User: What is the target, and where does the binder sit on it?

Expert: It is the probable chemoreceptor glutamine deamidase CheD from Syntrophomonas wolfei subsp. wolfei. The site is mostly loops, mixing exposed hydrophobic side chains with accessible backbone, plus a few helical residues.

User: Here is the target sequence: MSKIIQVGMADFKMATAPDKLITAGLGSCIGICLYDKVIKLGSLTHIMLPSSSQAKNASNEAKFADTGLKLAIREMEKNGAQASRLLAKIAGGAQMFKFSGESDIMKIGERNSVAVKENLQLHRIKLLSSDTGGNYGRTIIFDPETGDLLVKTIGHGERII

And the starting design, an 88-residue minibinder: DEEEEKEVEKIIRKLEKLLSRSVSEDDALEFIYANYMDLLENKFDEEKNILTIKARFKNAIITIIFERRKGDGGGPSVSFRIISRRVR

This is the structural model for those sequences.
Amino acid sequence: MSKIIQVGMADFKMATAPDKLITAGLGSCIGICLYDKVIKLGSLTHIMLPSSSQAKNASNEAKFADTGLKLAIREMEKNGAQASRLLAKIAGGAQMFKFSGESDIMKIGERNSVAVKENLQLHRIKLLSSDTGGNYGRTIIFDPETGDLLVKTIGHGERII
Amino acid sequence: DEEEEKEVEKIIRKLEKLLSRSVSEDDALEFIYANYMDLLENKFDEEKNILTIKARFKNAIITIIFERRKGDGGGPSVSFRIISRRVR
């Protein structure tokens, strides 16, 4: 029996086929999926913030783009993945609520997206697809058997990336 | 404990002042980050059109709720509420 494994906020999980990974409630947060298609191992990390370097409490690695990606790579390698085979797909990084204000600073959802992409490049992991930005929430389901990332939005349909 | 309650009340007043000028999730998250609050939840409920942000500060969990509603004649409007709950 296959299972759909829930990944909460600031959390990390792995799955092998035929199990799948789900995370919901992505607003400005990013779901990072890593995939080794040779062994059909995938992971899903639900990060909330772009960098651990300015946080007073950075003990939860999965909360931040930089440490969350390191955690995912390390744990996948412990389970037989090879870093050179890892491929990535990401989703989230929305700006849910905004109206005229004084801030002209890059929005937190966009900063999360940029940080994830920068860290993927740093670790030489190819980003296959992304569904980031916008002003709507996302639920994502990752399937390690196919490598498909299903992105669901209430009122905006579903898509596979 | 009583000193922590005073600090919690002060941080909430600062947050209310900030969001009253600009109802923005980004400003709320930057405030949480800048004040070393422990972000616990950042979840969007698309059916209710509600964004919930929770952070721990001292002996309290501070919850910020943003809601989007249609405004009179001008398009959607966004409001916010701040709730605190004491924890041990």

Expert: The binder meets the site mainly through its second helix and first strand. All structures and binding outcomes here come from a prediction model, and none is measured in an assay.

User: What happens on changing the binder's leucine 29 to lysine?

Expert: It is predicted to impair binding. Leu29, in the second helix, rests against the target's Ile108, and with lysine the model finds no reliable pose. A charge is probably a poor partner for that hydrophobic side chain.

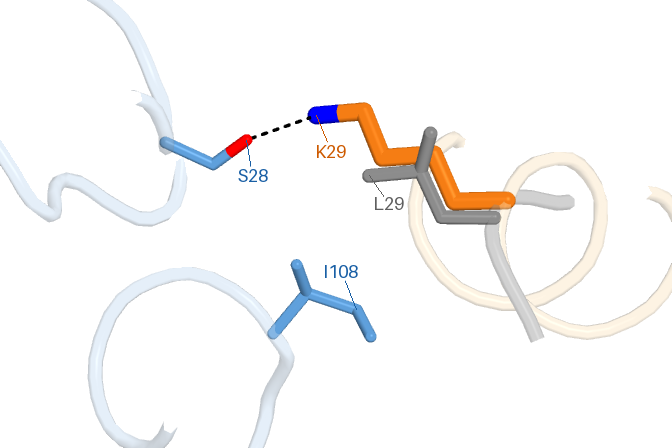
Leucine 29 to lysine near target Ser28 and Ile108, with the old side chain gray, the new one orange and target residues blue. These views use one predicted model apiece and draw its polar contacts as dashes; some don't hold up in repeat predictions, and the text doesn't count them.

User: And phenylalanine 44 to tyrosine?

Expert: Predicted affinity is about the same, so the start remains the working design. Either ring, in the first strand, lies against the target's Met96, Phe97 and Gly137. The added hydroxyl seems to be tolerated without contributing.

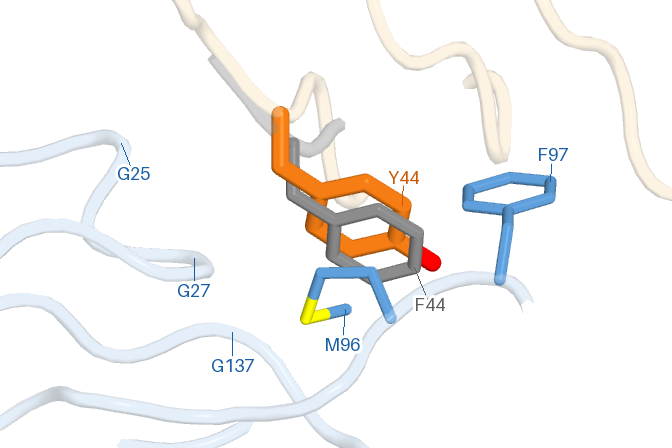
Phenylalanine 44 to tyrosine, with target Met96, Phe97 and Gly137.

User: What about aspartate 26 to glutamate with glutamate 30 to phenylalanine?

Expert: Computed binding goes down. In the second helix, Asp26 hydrogen-bonds to the target's Gln95 and Ile108 backbone, while Glu30 forms a salt bridge with target Arg111. The variant has no dependable pose. Phenylalanine cannot form that bridge and glutamate may overreach, but their effects cannot be separated.

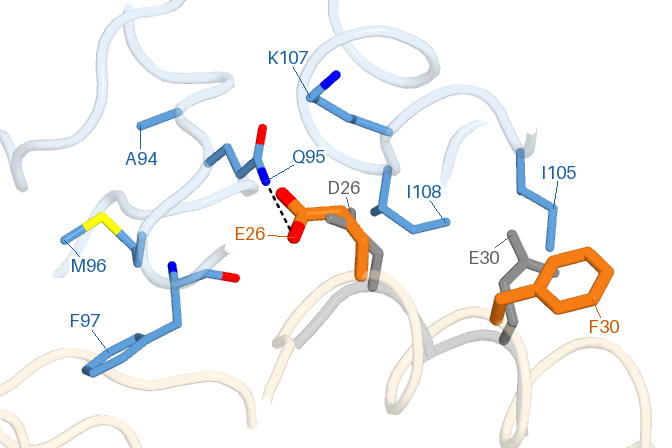
Aspartate 26 to glutamate and glutamate 30 to phenylalanine, with target Gln95, Lys107 and Ile108.

User: Glutamate 41 to isoleucine?

Expert: Computed binding holds level. Both side chains touch the target's Met9 from the first strand, so the charge appears unnecessary. Elsewhere, the binder's Tyr33 loses its hydrogen bond to target Gln54. The change is not kept.

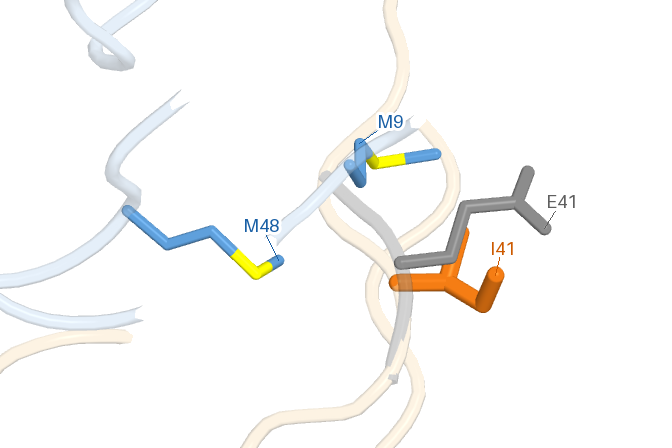
Glutamate 41 to isoleucine, with target Met9 and Met48.

User: How does leucine 39 to tyrosine fare?

Expert: The variant is predicted to bind more weakly. Leu39, in the first strand, nestles against the target's Met48 and Leu49 and makes a backbone hydrogen bond with target Lys63. Tyrosine leaves the pose uncertain, perhaps because its larger, polar-tipped ring fits this patch poorly.

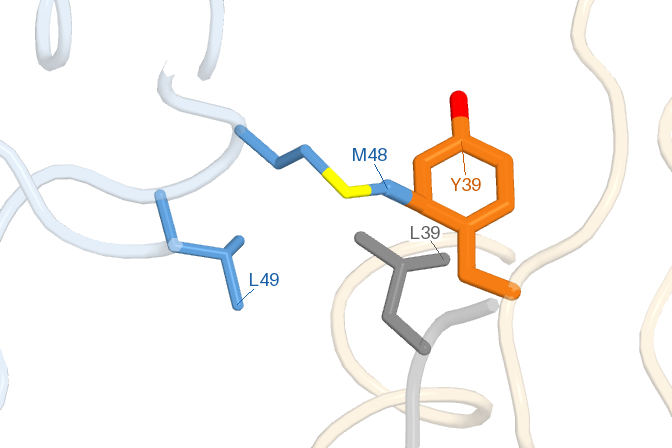
Leucine 39 to tyrosine, with target Met48 and Leu49.

User: Asparagine 49 to glutamine?

Expert: Predicted affinity is essentially unchanged. Either amide, on the second strand, only grazes the target's Phe97, so extra length seems to offer nothing. Asparagine stays.

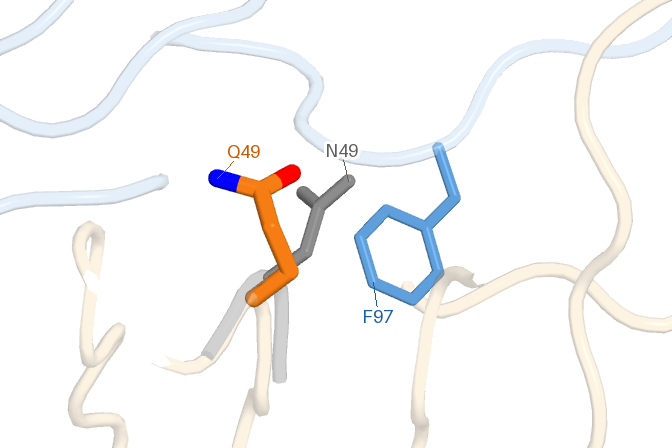
Asparagine 49 to glutamine, with target Phe97.

User: Glutamate 67 to glutamine?

Expert: This is predicted to bind about as well, and is not adopted. Glu67, on the third strand, just brushes the target's Phe97, and glutamine makes no lasting contact. The position looks peripheral.

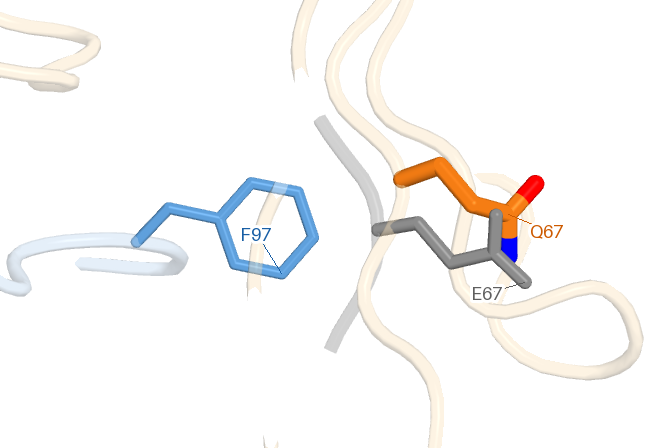
Glutamate 67 to glutamine, with target Phe97.

User: What about leucine 51 to tyrosine?

Expert: Predicted affinity increases greatly, and this becomes the working design. From the second strand, Leu51 contacts only the target's Phe97. Tyrosine reaches target Gly27 and Met96 and hydrogen-bonds to both the backbone and side chain of target Ser28. Its ring probably fills space while delivering the hydroxyl to polar partners. The binder's Tyr33 also gains contact with target Pro50 and Arg111, and its Tyr36 with target Gln54.

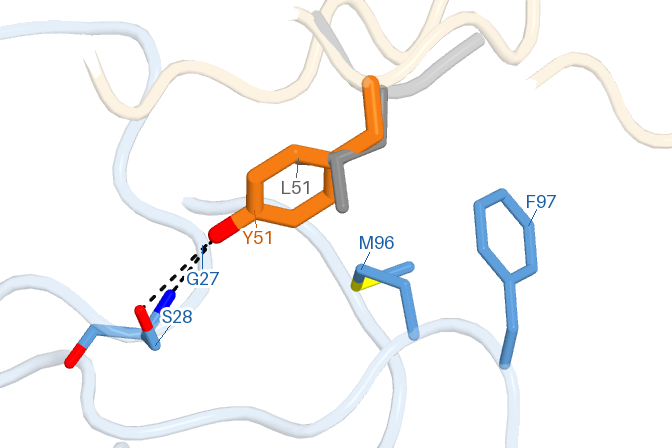
Leucine 51 to tyrosine, with target Gly27, Ser28, Met96 and Phe97.

User: And tyrosine 33 to leucine?

Expert: It is predicted to improve binding and is carried forward. Tyr33, in the second helix, touches the target's Leu49, Pro50, Gln54 and Arg111, hydrogen-bonding to Gln54 and the Ser51 backbone. Leucine keeps only Leu49. Elsewhere, binder Glu25 gains target Gln95 and binder Glu46 gains target Thr153, while binder Tyr36 leaves target Gln54. The local losses do not explain the gain; possibly a smaller side chain lets the binder settle better.

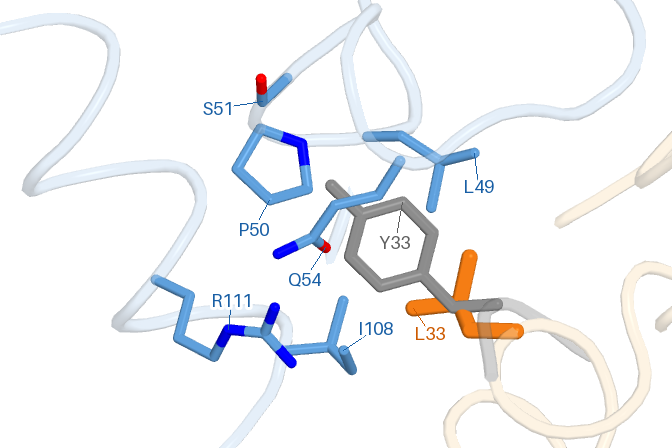
Tyrosine 33 to leucine, with target Leu49, Pro50, Gln54 and Arg111.

User: Aspartate 26 to asparagine with lysine 43 to histidine?

Expert: The pair is predicted to bind more tightly, and both changes enter the working design. Like the aspartate, Asn26 touches the target's Lys107 and hydrogen-bonds to its Ile108 backbone. Like the lysine, His43 in the first strand lies against target Met9 and Gly25. These unchanged contacts explain neither the gain nor which change supplies it.

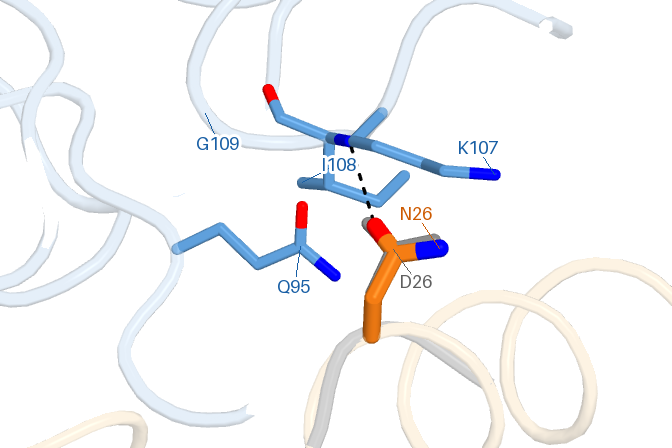
Aspartate 26 to asparagine, with target Gln95, Lys107 and Ile108.

User: Histidine 43 to lysine with valine 78 to glutamate?

Expert: Computed binding goes down sharply. His43 contacts the target's Met9 and Gly25, and Val78, on the fourth strand, contacts target Phe97. Neither replacement holds a steady contact, and the binder's Arg68 loses its hydrogen bond to the target's Met96 backbone. Earlier designs accommodate Lys43, so a charge beside Phe97 is a plausible cause, though it is never tested alone.

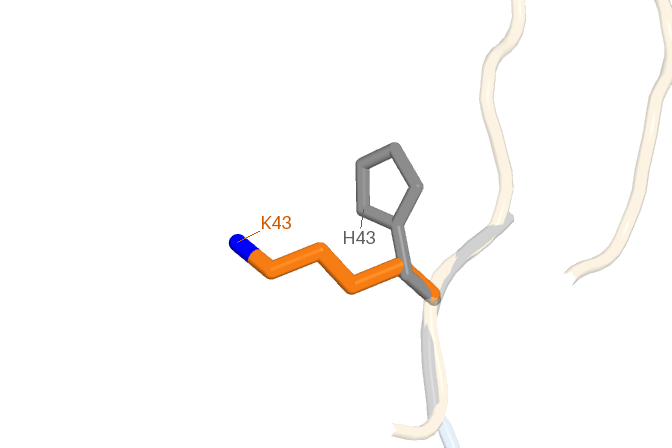
Histidine 43 to lysine, with the old binder laid onto the new pose and no target residue near enough to draw.

User: Glutamate 25 to isoleucine with tyrosine 51 to isoleucine?

Expert: This variant is predicted to bind far worse. Glu25, in the second helix, hydrogen-bonds to the backbone of the target's Met96 and Phe97, and Tyr51 to target Ser28. Isoleucine's side chain can do neither. The binder adopts a different pose, with Ile25 skimming target Asp104 and Ile51 lacking a stable partner. Either loss could be responsible.

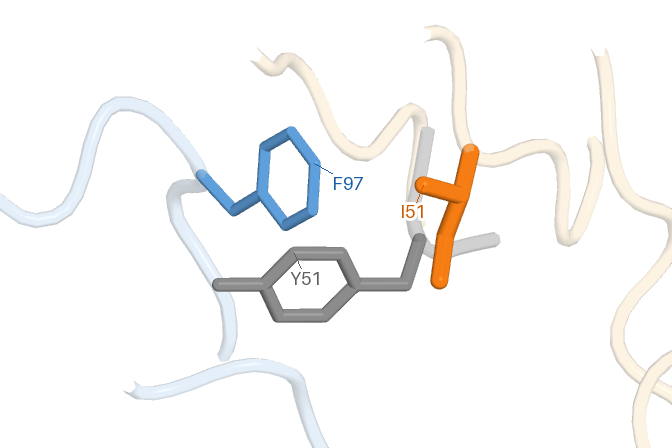
Tyrosine 51 to isoleucine, with the old binder laid onto the new pose and target Phe97 drawn.

User: Glutamate 46 to methionine?

Expert: Predicted affinity hardly moves, so glutamate stays. This loop residue lies along the target's Gly137, Thr153 and Ile154, hydrogen-bonding to the Ile154 backbone. Methionine gives up that bond and Thr153 but adds target Arg138, apparently an even trade.

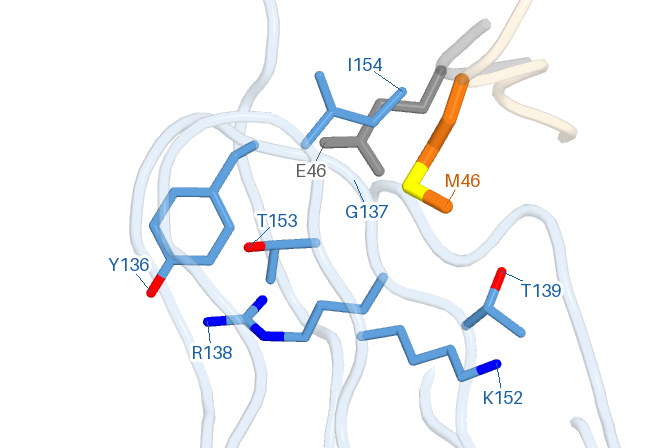
Glutamate 46 to methionine, with target Gly137, Arg138, Thr153 and Ile154.

User: Phenylalanine 44 to glutamine?

Expert: Predicted affinity decreases steeply. In the working design, Phe44 sits against the target's Met96 and Gly137, and its backbone hydrogen-bonds to that of target Gly25. Glutamine yields no trustworthy pose. Since tyrosine is tolerated earlier, the aromatic ring is probably what matters.

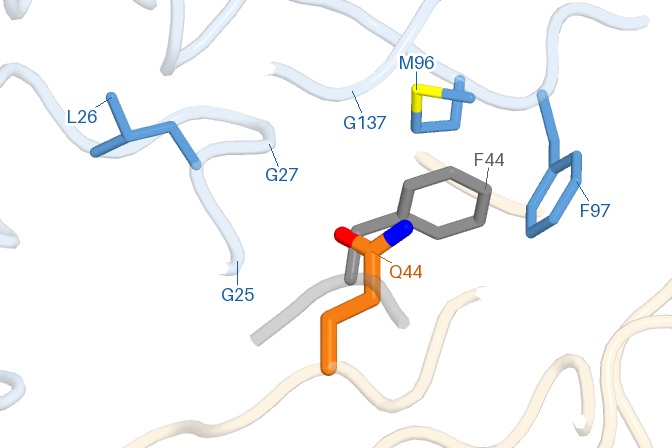
Phenylalanine 44 to glutamine, laid onto the earlier design's pose, with target Gly25, Met96 and Gly137.

User: Serine 22 to tryptophan with glutamate 25 to methionine?

Expert: Together they are predicted to impair binding severely. Ser22, in a loop, touches the target's Phe99, whereas tryptophan finds no consistent partner. Met25 still touches target Met96 but lacks glutamate's hydrogen bonds to the target backbone. The binder's Tyr51 and Arg68 also lose hydrogen bonds, to target Ser28 and Met96 respectively. New contacts from binder Ser24 to target Glu102 and binder Phe44 to target Phe97 evidently do not compensate. Glu25 again looks important, but is not isolated.

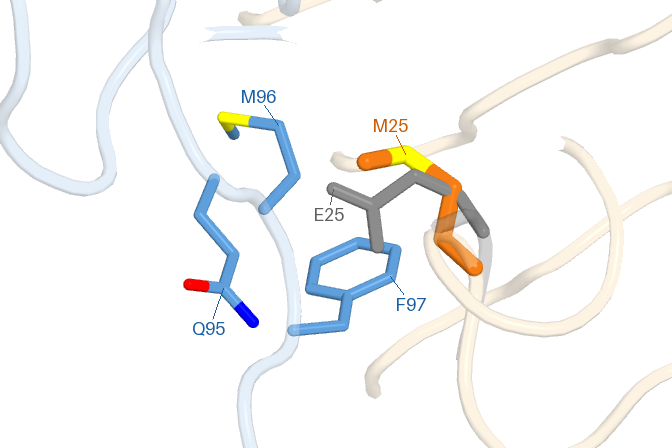
Glutamate 25 to methionine, with target Gln95, Met96 and Phe97.

User: Histidine 43 to asparagine with glutamate 46 to leucine?

Expert: Computed binding stays about where it is, and neither change is kept. Asn43 retains the target's Met9 but not Gly25. Leu46 keeps target Gly137, Thr153 and Ile154 and adds Arg138, without the hydrogen bond. Both positions seem accommodating, unless opposite effects cancel.

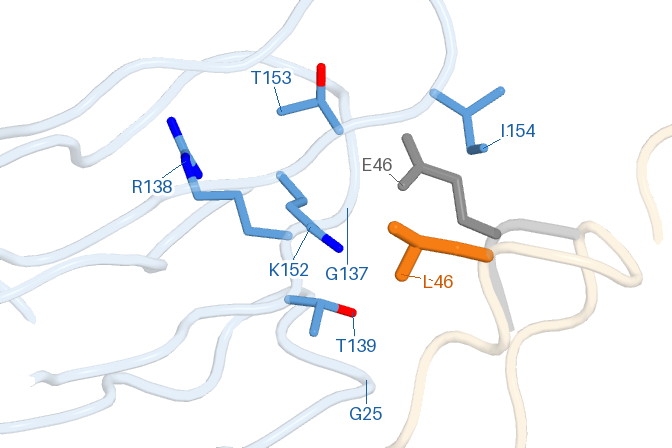
Glutamate 46 to leucine, with target Gly137, Arg138, Thr153 and Ile154.

User: Serine 24 to glycine with leucine 39 to lysine?

Expert: The design is predicted to bind much more weakly. Ser24, in a loop, touches the target's Phe99, and Leu39 lies against target Met48 and Leu49. With both replaced, no pose is convincing. Lysine would bring a positive charge to a hydrophobic patch near target Lys63, and glycine may loosen the loop, so either could contribute.

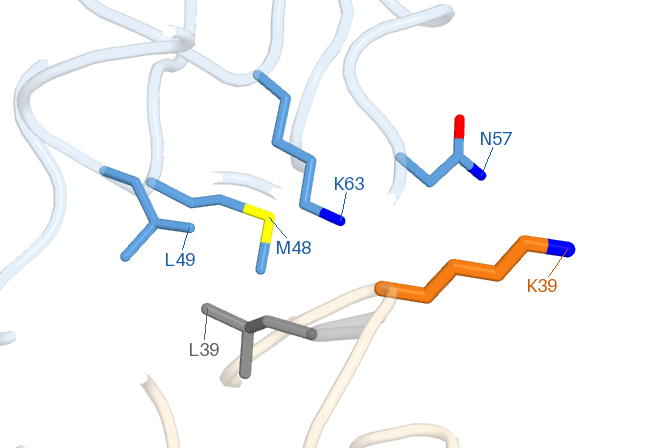
Leucine 39 to lysine, laid onto the earlier design's pose, with target Met48, Leu49 and Lys63.

User: Glutamate 30 to tyrosine?

Expert: Predicted affinity decreases. Glu30 touches the target's Ile108 and pairs with its Arg111. Tyrosine still touches both, adds target Ile105 and Met106, and hydrogen-bonds to the Met106 backbone, but the salt bridge is gone. Charge pairing seems worth more here than broader contact, which also fits the earlier variant containing Phe30.

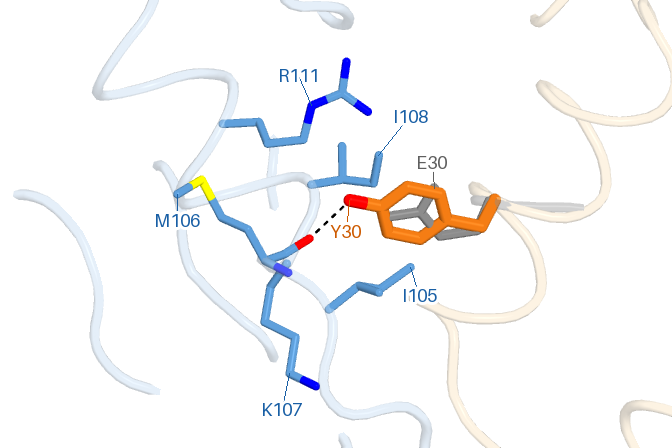
Glutamate 30 to tyrosine, with target Ile105, Met106, Ile108 and Arg111.

User: Which design is best overall?

Expert: The working design with Asn26, Leu33, His43 and Tyr51. It is predicted to bind far better than the start, with a confidently modelled interface.

Its sequence is: DEEEEKEVEKIIRKLEKLLSRSVSENDALEFILANYMDLLENHFDEEKNIYTIKARFKNAIITIIFERRKGDGGGPSVSFRIISRRVR

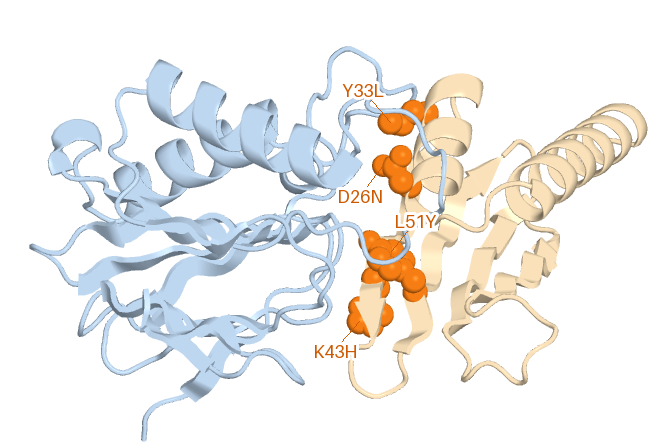
The final complex, with the target pale blue, the binder pale orange and side chains differing from the start as orange spheres.

User: What does this target want from a binder?

Expert: The predictions favor tyrosine at binder position 51, reaching the target's Ser28, and an aromatic ring at 44 against target Met96 and Gly137. They favor leucine at 29 against target Ile108, and at 33 and 39 on the patch around target Leu49. Glutamate suits 30, opposite target Arg111. On evidence from paired changes only, they also favor Glu25 for the target's Met96 and Phe97 backbone, Val78 beside Phe97, and Asn26 together with His43.

Binder positions 41, 46, 49 and 67 tolerate the replacements tried. The predictions argue against charges at the hydrophobic contacts, tyrosine at 39, losing the ring at 44, and trading the salt bridge or Glu25's hydrogen bonds for hydrophobic bulk.